# Fitting a nanobody to a tetratricopeptide repeat protein

A protein surface that mixes carboxylates with aromatic and aliphatic side chains poses a chemical problem: a binder has to cover the nonpolar parts without burying charges that lack partners. The largely helical site studied here, on a tetratricopeptide repeat protein from Bacillota, was such a surface.

Target sequence: MELFSKKKNEEVAIDELTLQIKAKLDELAEKGSQLEEEEQYEEAIQVWKEALSLIPEPQQFYSETMWFLAAIGDIYFQKRQYEKAHECFDKARGNLSGEGYGNPFVMLRLGECCLEIGDEKNATEYLLRAYMFEGKEIFEPDEDGNDDGKKYFDYLRTHVENIE

Starting nanobody (VHH): QGQLVESGGGLVQPGGSLRLSCADAGDVSSHDEKAWYRQAPGKERELVARIAYDGITGYADFVKGRFTISRDNAKSTLYLQMNSLKPEDTAMYYCARRSYRKIAYIYWGQGTRVTVSA

Backbone model:
């Protein structure tokens, strides 16, 4: 089967199916976020795992995979389950041949997880990337006062020159 | 919701064009994904078009080349150029943003109404 010659007709059908899946994924993303807001953390994880199951293989070729891995990983991170969070964010990092390297939040969380599990080389690399994208502000609390990253910013300043 | 404000909707004849704009004063990062959705009376909200932070776009099948999504990150503005409008395109159109920090969370605008009628 010639992949490219069939893709014109299958691209129309694939695009429609992909957008139908996208709509369902958006619905599940919103449902999981509502559950998270209600502090129903395990239920949110289950909903986002359901969303992951709808993404076609190879899943790493879709940005949506990174979204749900980061969402699940962030729950683990907030619960201080750093090894589980690290697994989620490390997989998100490798998405789309490195899309996660371009995402400031994935870099931040992966670096923080790396530091907590004792991987200082990678912690420094990923925290530096997050800083290069968004500066000091990515380490500051969010608008709800959560996620104070002073510990991690101080770590970065002591290990990398010219960090303000 | 938040700081997304749509504009550019209105009444237009079949075959006409409209350009929707979405100002996003809360967007301090070019890493967010942005999209247009629409909802006709009595129907579920549906994706119209999306644009990822890396510029990759996607369109619903019903668009059939008639709409073009674009973004101007310097102005924090999202656009939807709508050509060859049909009565079936009549709906409330919503701007949406997926934050890079709360990746599973979607911020919604208030919507702008598009009516395509003879």
């Amino acid at each position: 089967m010639e992949l490219f010659s069939k893709k014109k007709n299958e691209e129309v059908a694939i695009d429609e199916l992909t957008l139908q899946i996208k709509a369902k994924l958006d619905e599940l993303a919103e449902k999981g976020s509502q559950l998270e807001e209600e502090e129903q953390y395990e239920e949110a994880i289950q909903v986002w795992k359901e969303a992951l199951s709808l993404i076609p293989e190879p899943q790493q070729f879709y940005s949506e995979t990174m979204w749900f891995l980061a969402a699940i990983g962030d729950i683990y991170f907030q619960k201080r389950q750093y090894e589980k969070a690290h697994e989620c964010f490390d997989k998100a990092r490798g998405n789309l041949s490195g899309e996660g390297y371009g995402n400031p939040f994935v870099m931040l969380r992966l670096g923080e997880c790396c530091l907590e599990i004792g991987d200082e080389k990678n912690a420094t690399e990923y925290l530096l990337r997050a800083y290069m994208f968004e500066g000091k502000e990515i380490f500051e609390p969010d608008e709800d006062g959560n996620d104070d990253g002073k510990k991690y910013f101080d770590y970065l300043r002591t290990h990398v020159e010219n960090i303000e | 919701q938040g700081q997304l404000v749509e504009s550019g909707g209105g009444l237009v004849q079949p075959g006409g064009s409209l350009r929707l704009s979405c100002a996003d004063a809360g967007d301090v990062s070019s890493h967010d994904e942005k999209a247009w959705y629409r909802q006709a009376p009595g129907k579920e909200r549906e994706l119209v078009a999306r644009i990822a932070y890396d510029g990759i776009t996607g369109y619903a099948d019903f668009v059939k080349g008639r709409f073009t999504i674009s973004r101007d990150n310097a102005k924090s503005t999202l656009y939807l150029q709508m050509n060859s409008l049909k009565p079936e395109d009549t709906a409330m159109y919503y701007c949406a943003r997926r934050s890079y920090r709360k990746i599973a969370y979607i911020y919604w605008g208030q919507g702008t109404r598009v009516t395509v009628s003879a």

All structures were computer-generated, and binding effects were predicted from them rather than measured. Residues were numbered sequentially along each chain, without an antibody scheme. Every replacement was made in the binder, on the best sequence so far, called the working design. The starting nanobody could not be placed reliably on the target.

## Design 1

The binder bearing R98->M + Y107->R was predicted to underperform the starting design. The pair removed one positive charge from CDR3 and added another at the cost of an aromatic ring. Neither binder had a dependable pose, so contacts could not explain the decline.

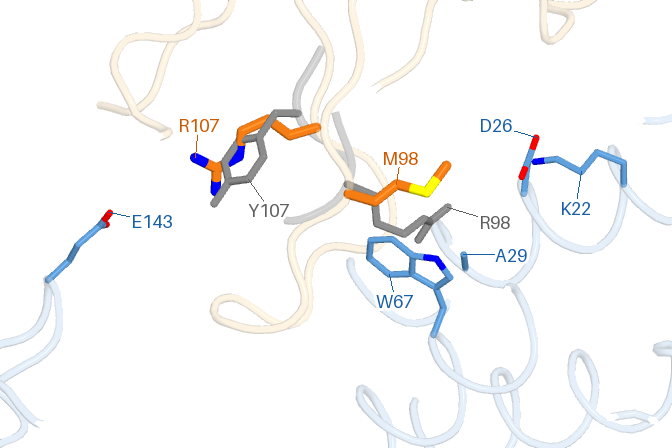
R98->M + Y107->R near target K22, D26, W67 and E143, with old side chains gray, new ones orange and target residues blue. Only one of the repeated predictions is pictured each time, with dashes for its possible hydrogen bonds; the discussion ignores those that don't recur across predictions.

## Design 2

Binding was modelled for Y53->Q + R101->V, which hurt it. CDR2 lost a ring and CDR3 a positive charge, but the placement remained too uncertain to tie either to a target partner.

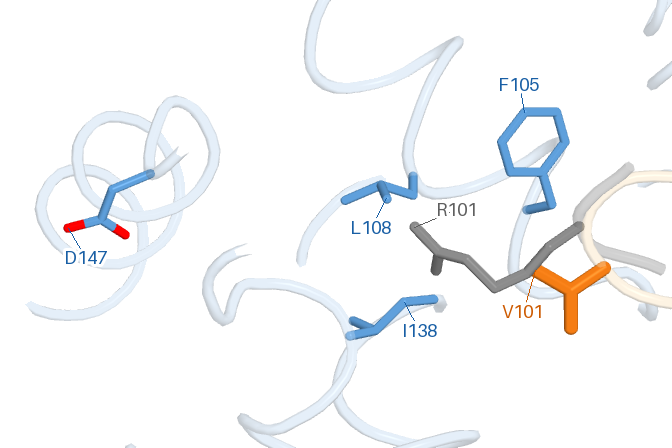
R101->V beside target F105, L108, I138 and D147.

## Design 3

With H31->V + R101->Y, predicted binding went down. Again no reliable pose emerged. Both an aliphatic and an aromatic substitute for R101 had now accompanied a loss, hinting that arginine was useful there, although neither was tested alone.

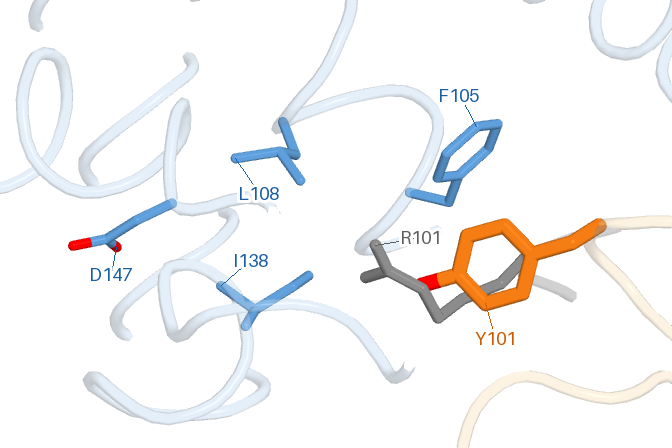
R101->Y beside target F105, L108, I138 and D147.

## Design 4

By the model's reckoning, the A52->R + Y59->W variant was a stronger binder than the start, and it became the working design. A credible pose appeared, in which R52 of CDR2 formed a salt bridge with target E99, while W59 made no lasting contact. A long cation reaching a carboxylate was the plausible source of the gain, though the replacements were not separated.

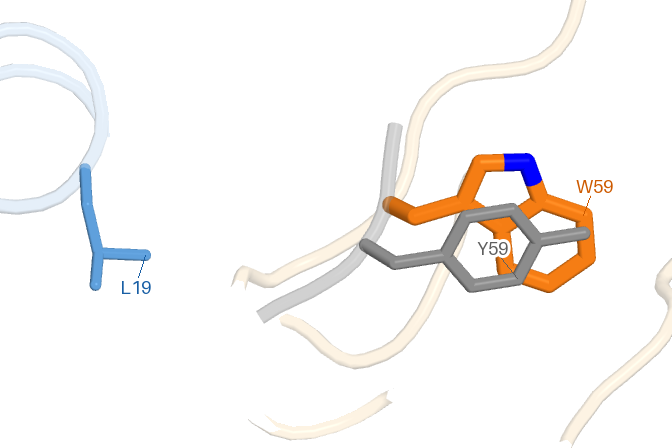
Y59->W shown with target L19.

## Design 5

Given S29->R + R98->A, the variant was expected to fall far short of the working design. S29 in CDR1 had hydrogen-bonded to target E134, and R98 had rested against target W67. The variant could not be placed with confidence. Alanine probably left the indole less covered, and arginine may have been too long to reproduce the serine's bond.

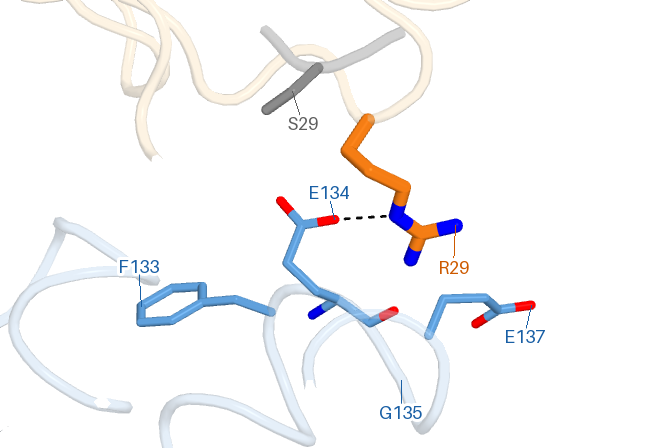
S29->R near target F133, E134, G135 and E137.

## Design 6

With R98->Y + R101->V, computed affinity fell, and the pose became uncertain. R98 had contacted target W67. R101, despite lying near the like charge of target R109, had formed a salt bridge with target D147 and a hydrogen bond to the backbone of target I138. A valine side chain could supply neither, which may have contributed.

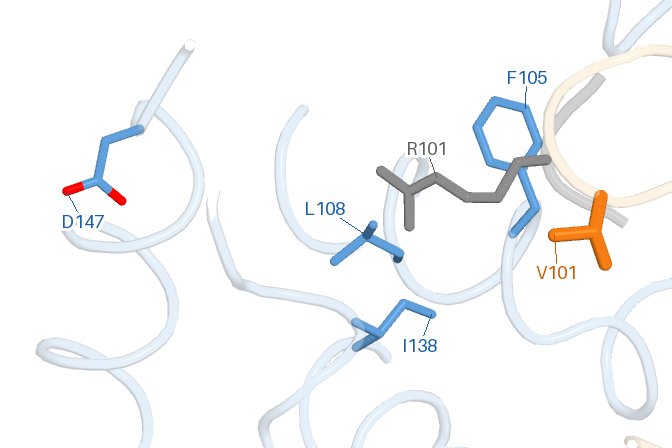
R101->V with target F105, L108, I138 and D147.

## Design 7

The binder bearing R52->S + Y100->F underperformed the working design in the prediction and had no settled pose. Serine could not replace the salt bridge to target E99. Y100 in CDR3 had lain against target P104, F105 and E134, and phenylalanine kept its ring but not its hydroxyl. Either loss could have mattered.

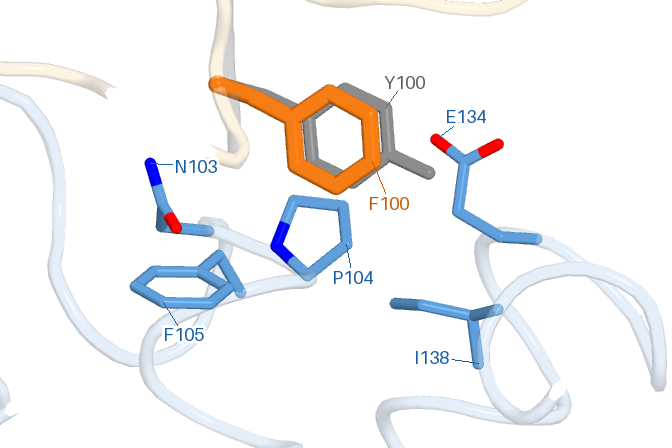
Y100->F among target N103, P104, F105, E134 and I138.

## Design 8

Binding was computed for E33->V + Y100->S, which hurt it badly. E33 in CDR1 had leaned on target W67, and Y100 had covered the patch around target P104 and F105. The variant gave no trustworthy pose. Serine was probably too small for that patch, though the valine may have shared the blame.

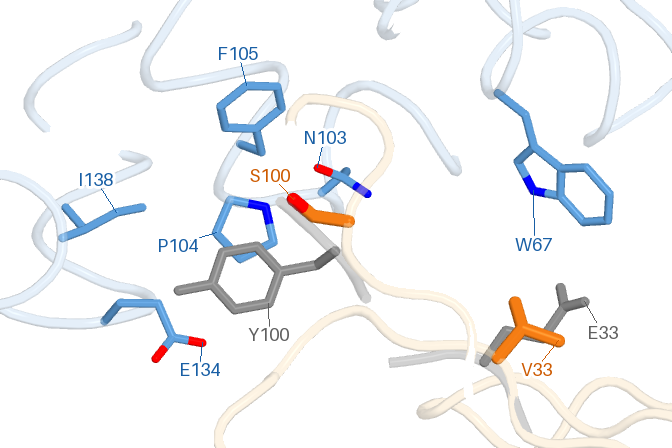
E33->V + Y100->S laid onto the earlier design's pose, with target W67, P104, F105 and E134.

## Design 9

With Y53->F + G58->S, predicted binding went up, and both CDR2 replacements were carried forward. Y53 had contacted target G102; in a shifted pose, F53 met target M66 and N103, and binder Y105 gained contact with target E37. Position 58 had no steady partner before or after. A less polar ring may have suited the methionine, but an indirect effect of S58 could not be excluded.

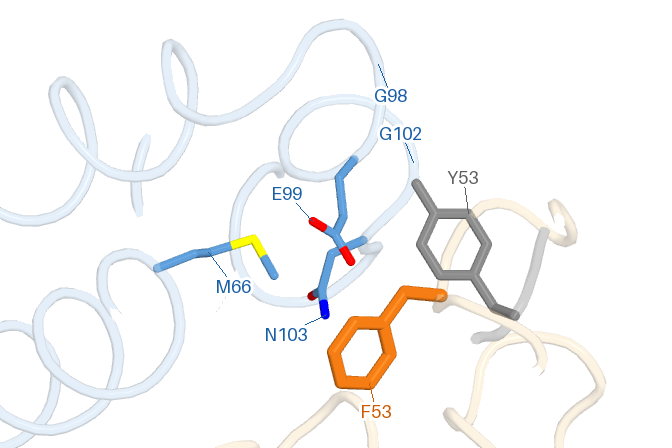
Y53->F near target M66, E99, G102 and N103.

## Design 10

By the model's reckoning, the Y105->F + I106->Y variant was a much weaker binder than the working design. In CDR3, Y105 had sat against target S33 and E37 and hydrogen-bonded to the backbone of that serine, while I106 had only grazed target E30. No reliable placement remained. The missing hydroxyl or the extra bulk at 106 could have been responsible.

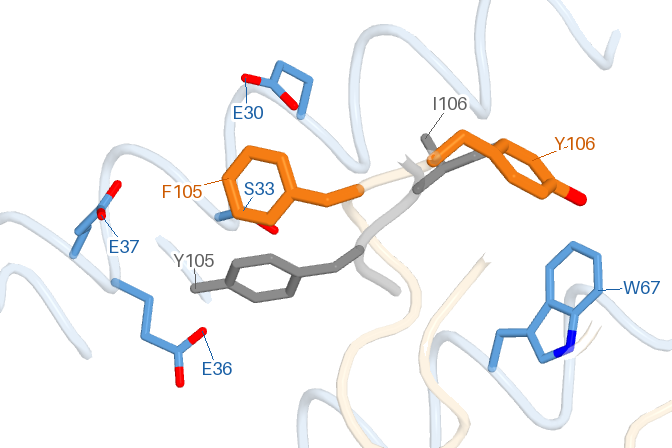
Y105->F + I106->Y near target E30, S33, E36 and E37.

## Design 11

Given D54->N + W59->Y, the variant was expected to fall well short of the working design. D54 in CDR2 had touched target E99, whereas N54 had no steady partner; position 59 had none in either form. The pose moved, and binder R52 gained a hydrogen bond to target S63 and binder K102 a salt bridge to target D144. However, binder E44, F53 and R101 lost their links to target A23, M66 and D147, respectively. Removing an acid beside another acid might have seemed helpful, but the rearrangement apparently cost more than it returned.

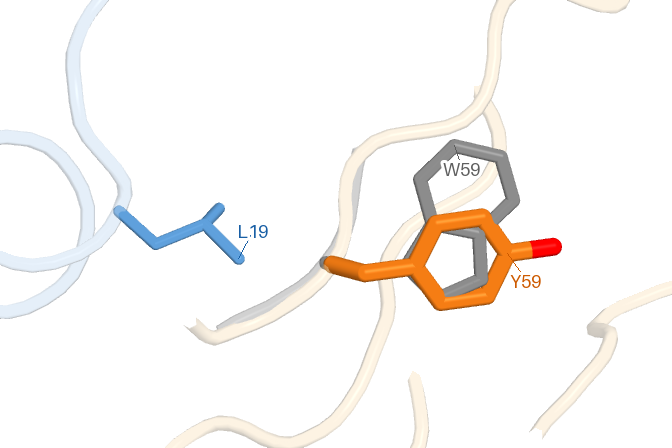
W59->Y with target L19, the old binder laid onto the new pose.

## Design 12

With R52->A + F53->Y, predicted affinity fell. Alanine only brushed target E99, and the salt bridge was gone, while Y53 kept the contacts with target M66 and N103. The pose shifted, separating binder E44 from target A23 and binder Y105 from target E37. The lost charge pair seemed the likelier cause.

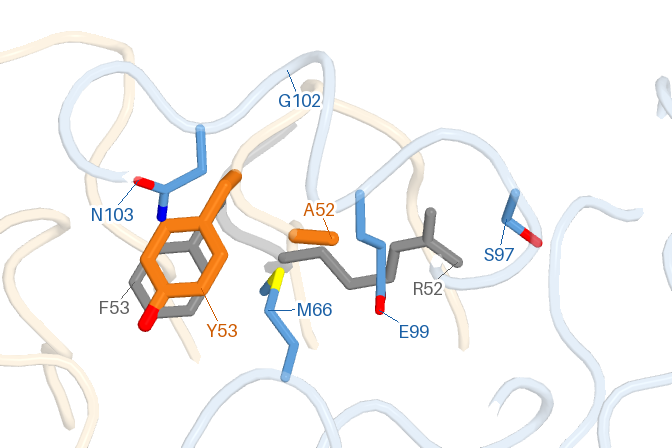
R52->A + F53->Y near target M66, S97, E99 and N103.

## Design 13

The binder bearing D54->K + R98->Y was predicted to underperform the working design by a wide margin. The old residues had contacted target E99 and W67, respectively. Lysine beside an acid and tyrosine beside an indole both looked chemically reasonable, yet the variant had no dependable pose. Every design replacing R98 had now lost ground, always alongside a second change.

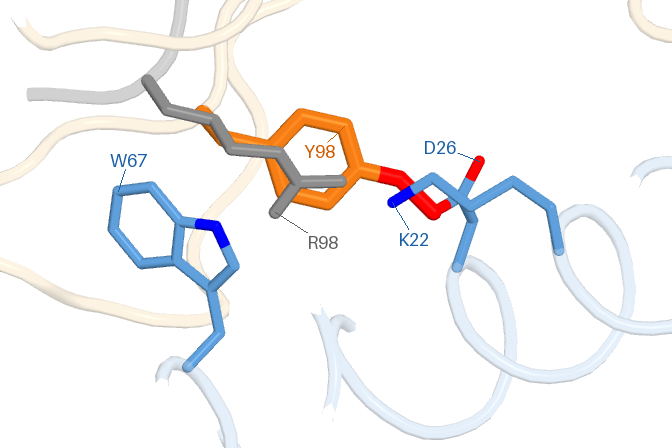
R98->Y near target K22, D26 and W67.

## Design 14

Binding was modelled for F53->P + I106->L, which hurt it. Proline gave up the ring's contacts with target M66 and N103, and leucine lost a marginal one with target E30. As the pose moved, binder H31 reached target E134, but binder E44, A104 and Y105 left target A23, W48 and E37, respectively. Proline may have distorted CDR2 as well as shrinking its surface.

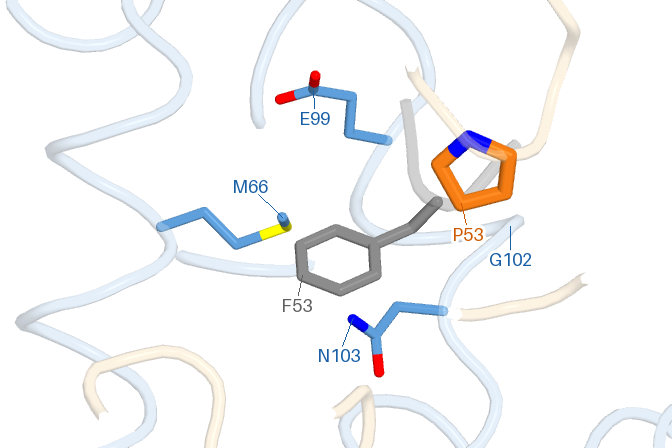
F53->P near target M66, E99, G102 and N103.

## Design 15

With F53->M + Y105->R, predicted binding stayed about level, and the working design was retained. M53 only skimmed target M66, E99, G102 and N103. R105 exchanged the tyrosine's packing and hydrogen bond for a salt bridge with target E37. Binder E44 lost target A23, and binder R50 lost its salt bridge to target E99. The new charge pair may have offset these losses.

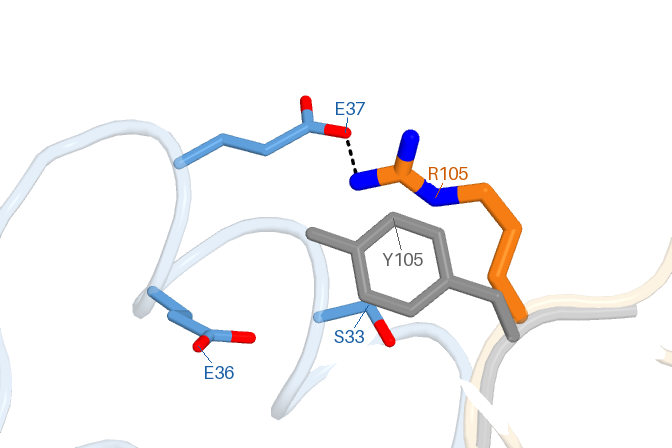
Y105->R beside target S33, E36 and E37.

## Design 16

By the model's reckoning, the W59->Y + I103->L variant was a stronger binder than the working design, and it was kept. L103 in CDR3 met the same target M66, W67 and A70 as isoleucine had, and position 59 still lacked a steady partner. Binder Y100 gained a backbone hydrogen bond to target N103, while binder R52 lost its salt bridge to target E99.

Leucine's different branching may have seated the loop better, though the contacts did not settle this. The presence of W59->Y here also suggested that D54->N was the more damaging replacement in design 11.

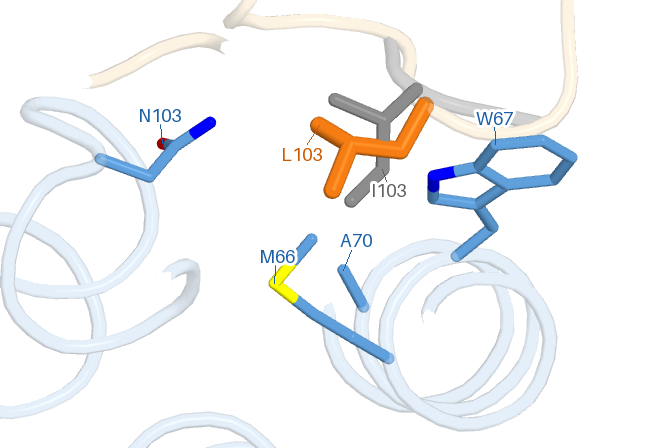
I103->L against target M66, W67, A70 and N103.

## The resulting nanobody

Design 16 was the best overall: QGQLVESGGGLVQPGGSLRLSCADAGDVSSHDEKAWYRQAPGKERELVARIRFDGITSYADFVKGRFTISRDNAKSTLYLQMNSLKPEDTAMYYCARRSYRKLAYIYWGQGTRVTVSA

It carried A52->R + Y53->F + G58->S + I103->L, with position 59 back at its original tyrosine. It was predicted to bind far better than the start, with moderate confidence in the modelled interface.

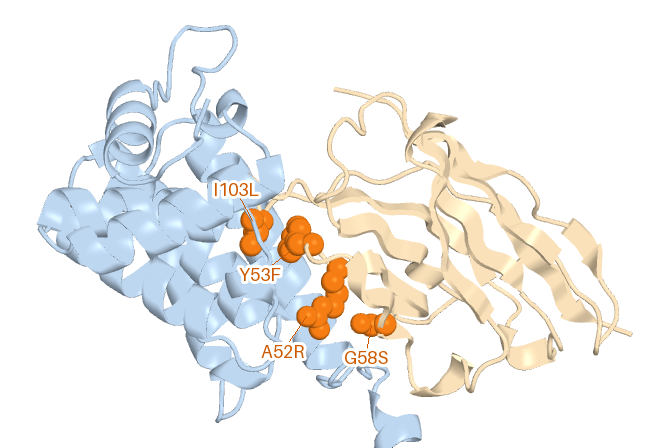
The final complex, with the target pale blue, the binder pale orange and side chains that differ from the start as orange spheres.

## What the target wanted

The predictions favored a nonpolar centre: leucine at binder 103 against target M66, W67 and A70, phenylalanine at 53 beside target M66, and tyrosine at 100 over target P104 and F105, with binder R98 retained against target W67.

Around that centre, they favored cations and hydrogen-bond donors facing the acids. Binder R50, R101 and K102 paired with target E99, D147 and E36, respectively, and binder S29 and H31 bonded to target E134. Binder R52 ended up against target E99 while bonding to the backbone of target S97, so its reach may have mattered as much as its charge. Position 105 appeared to need a polar tip near target S33, E36 and E37, from tyrosine or possibly arginine.

The predictions disfavored designs that replaced R52, R98 or R101, altered D54 or Y100, or put proline at 53 or phenylalanine at 105. Because every replacement was tested in a pair, each of these preferences remained an inference.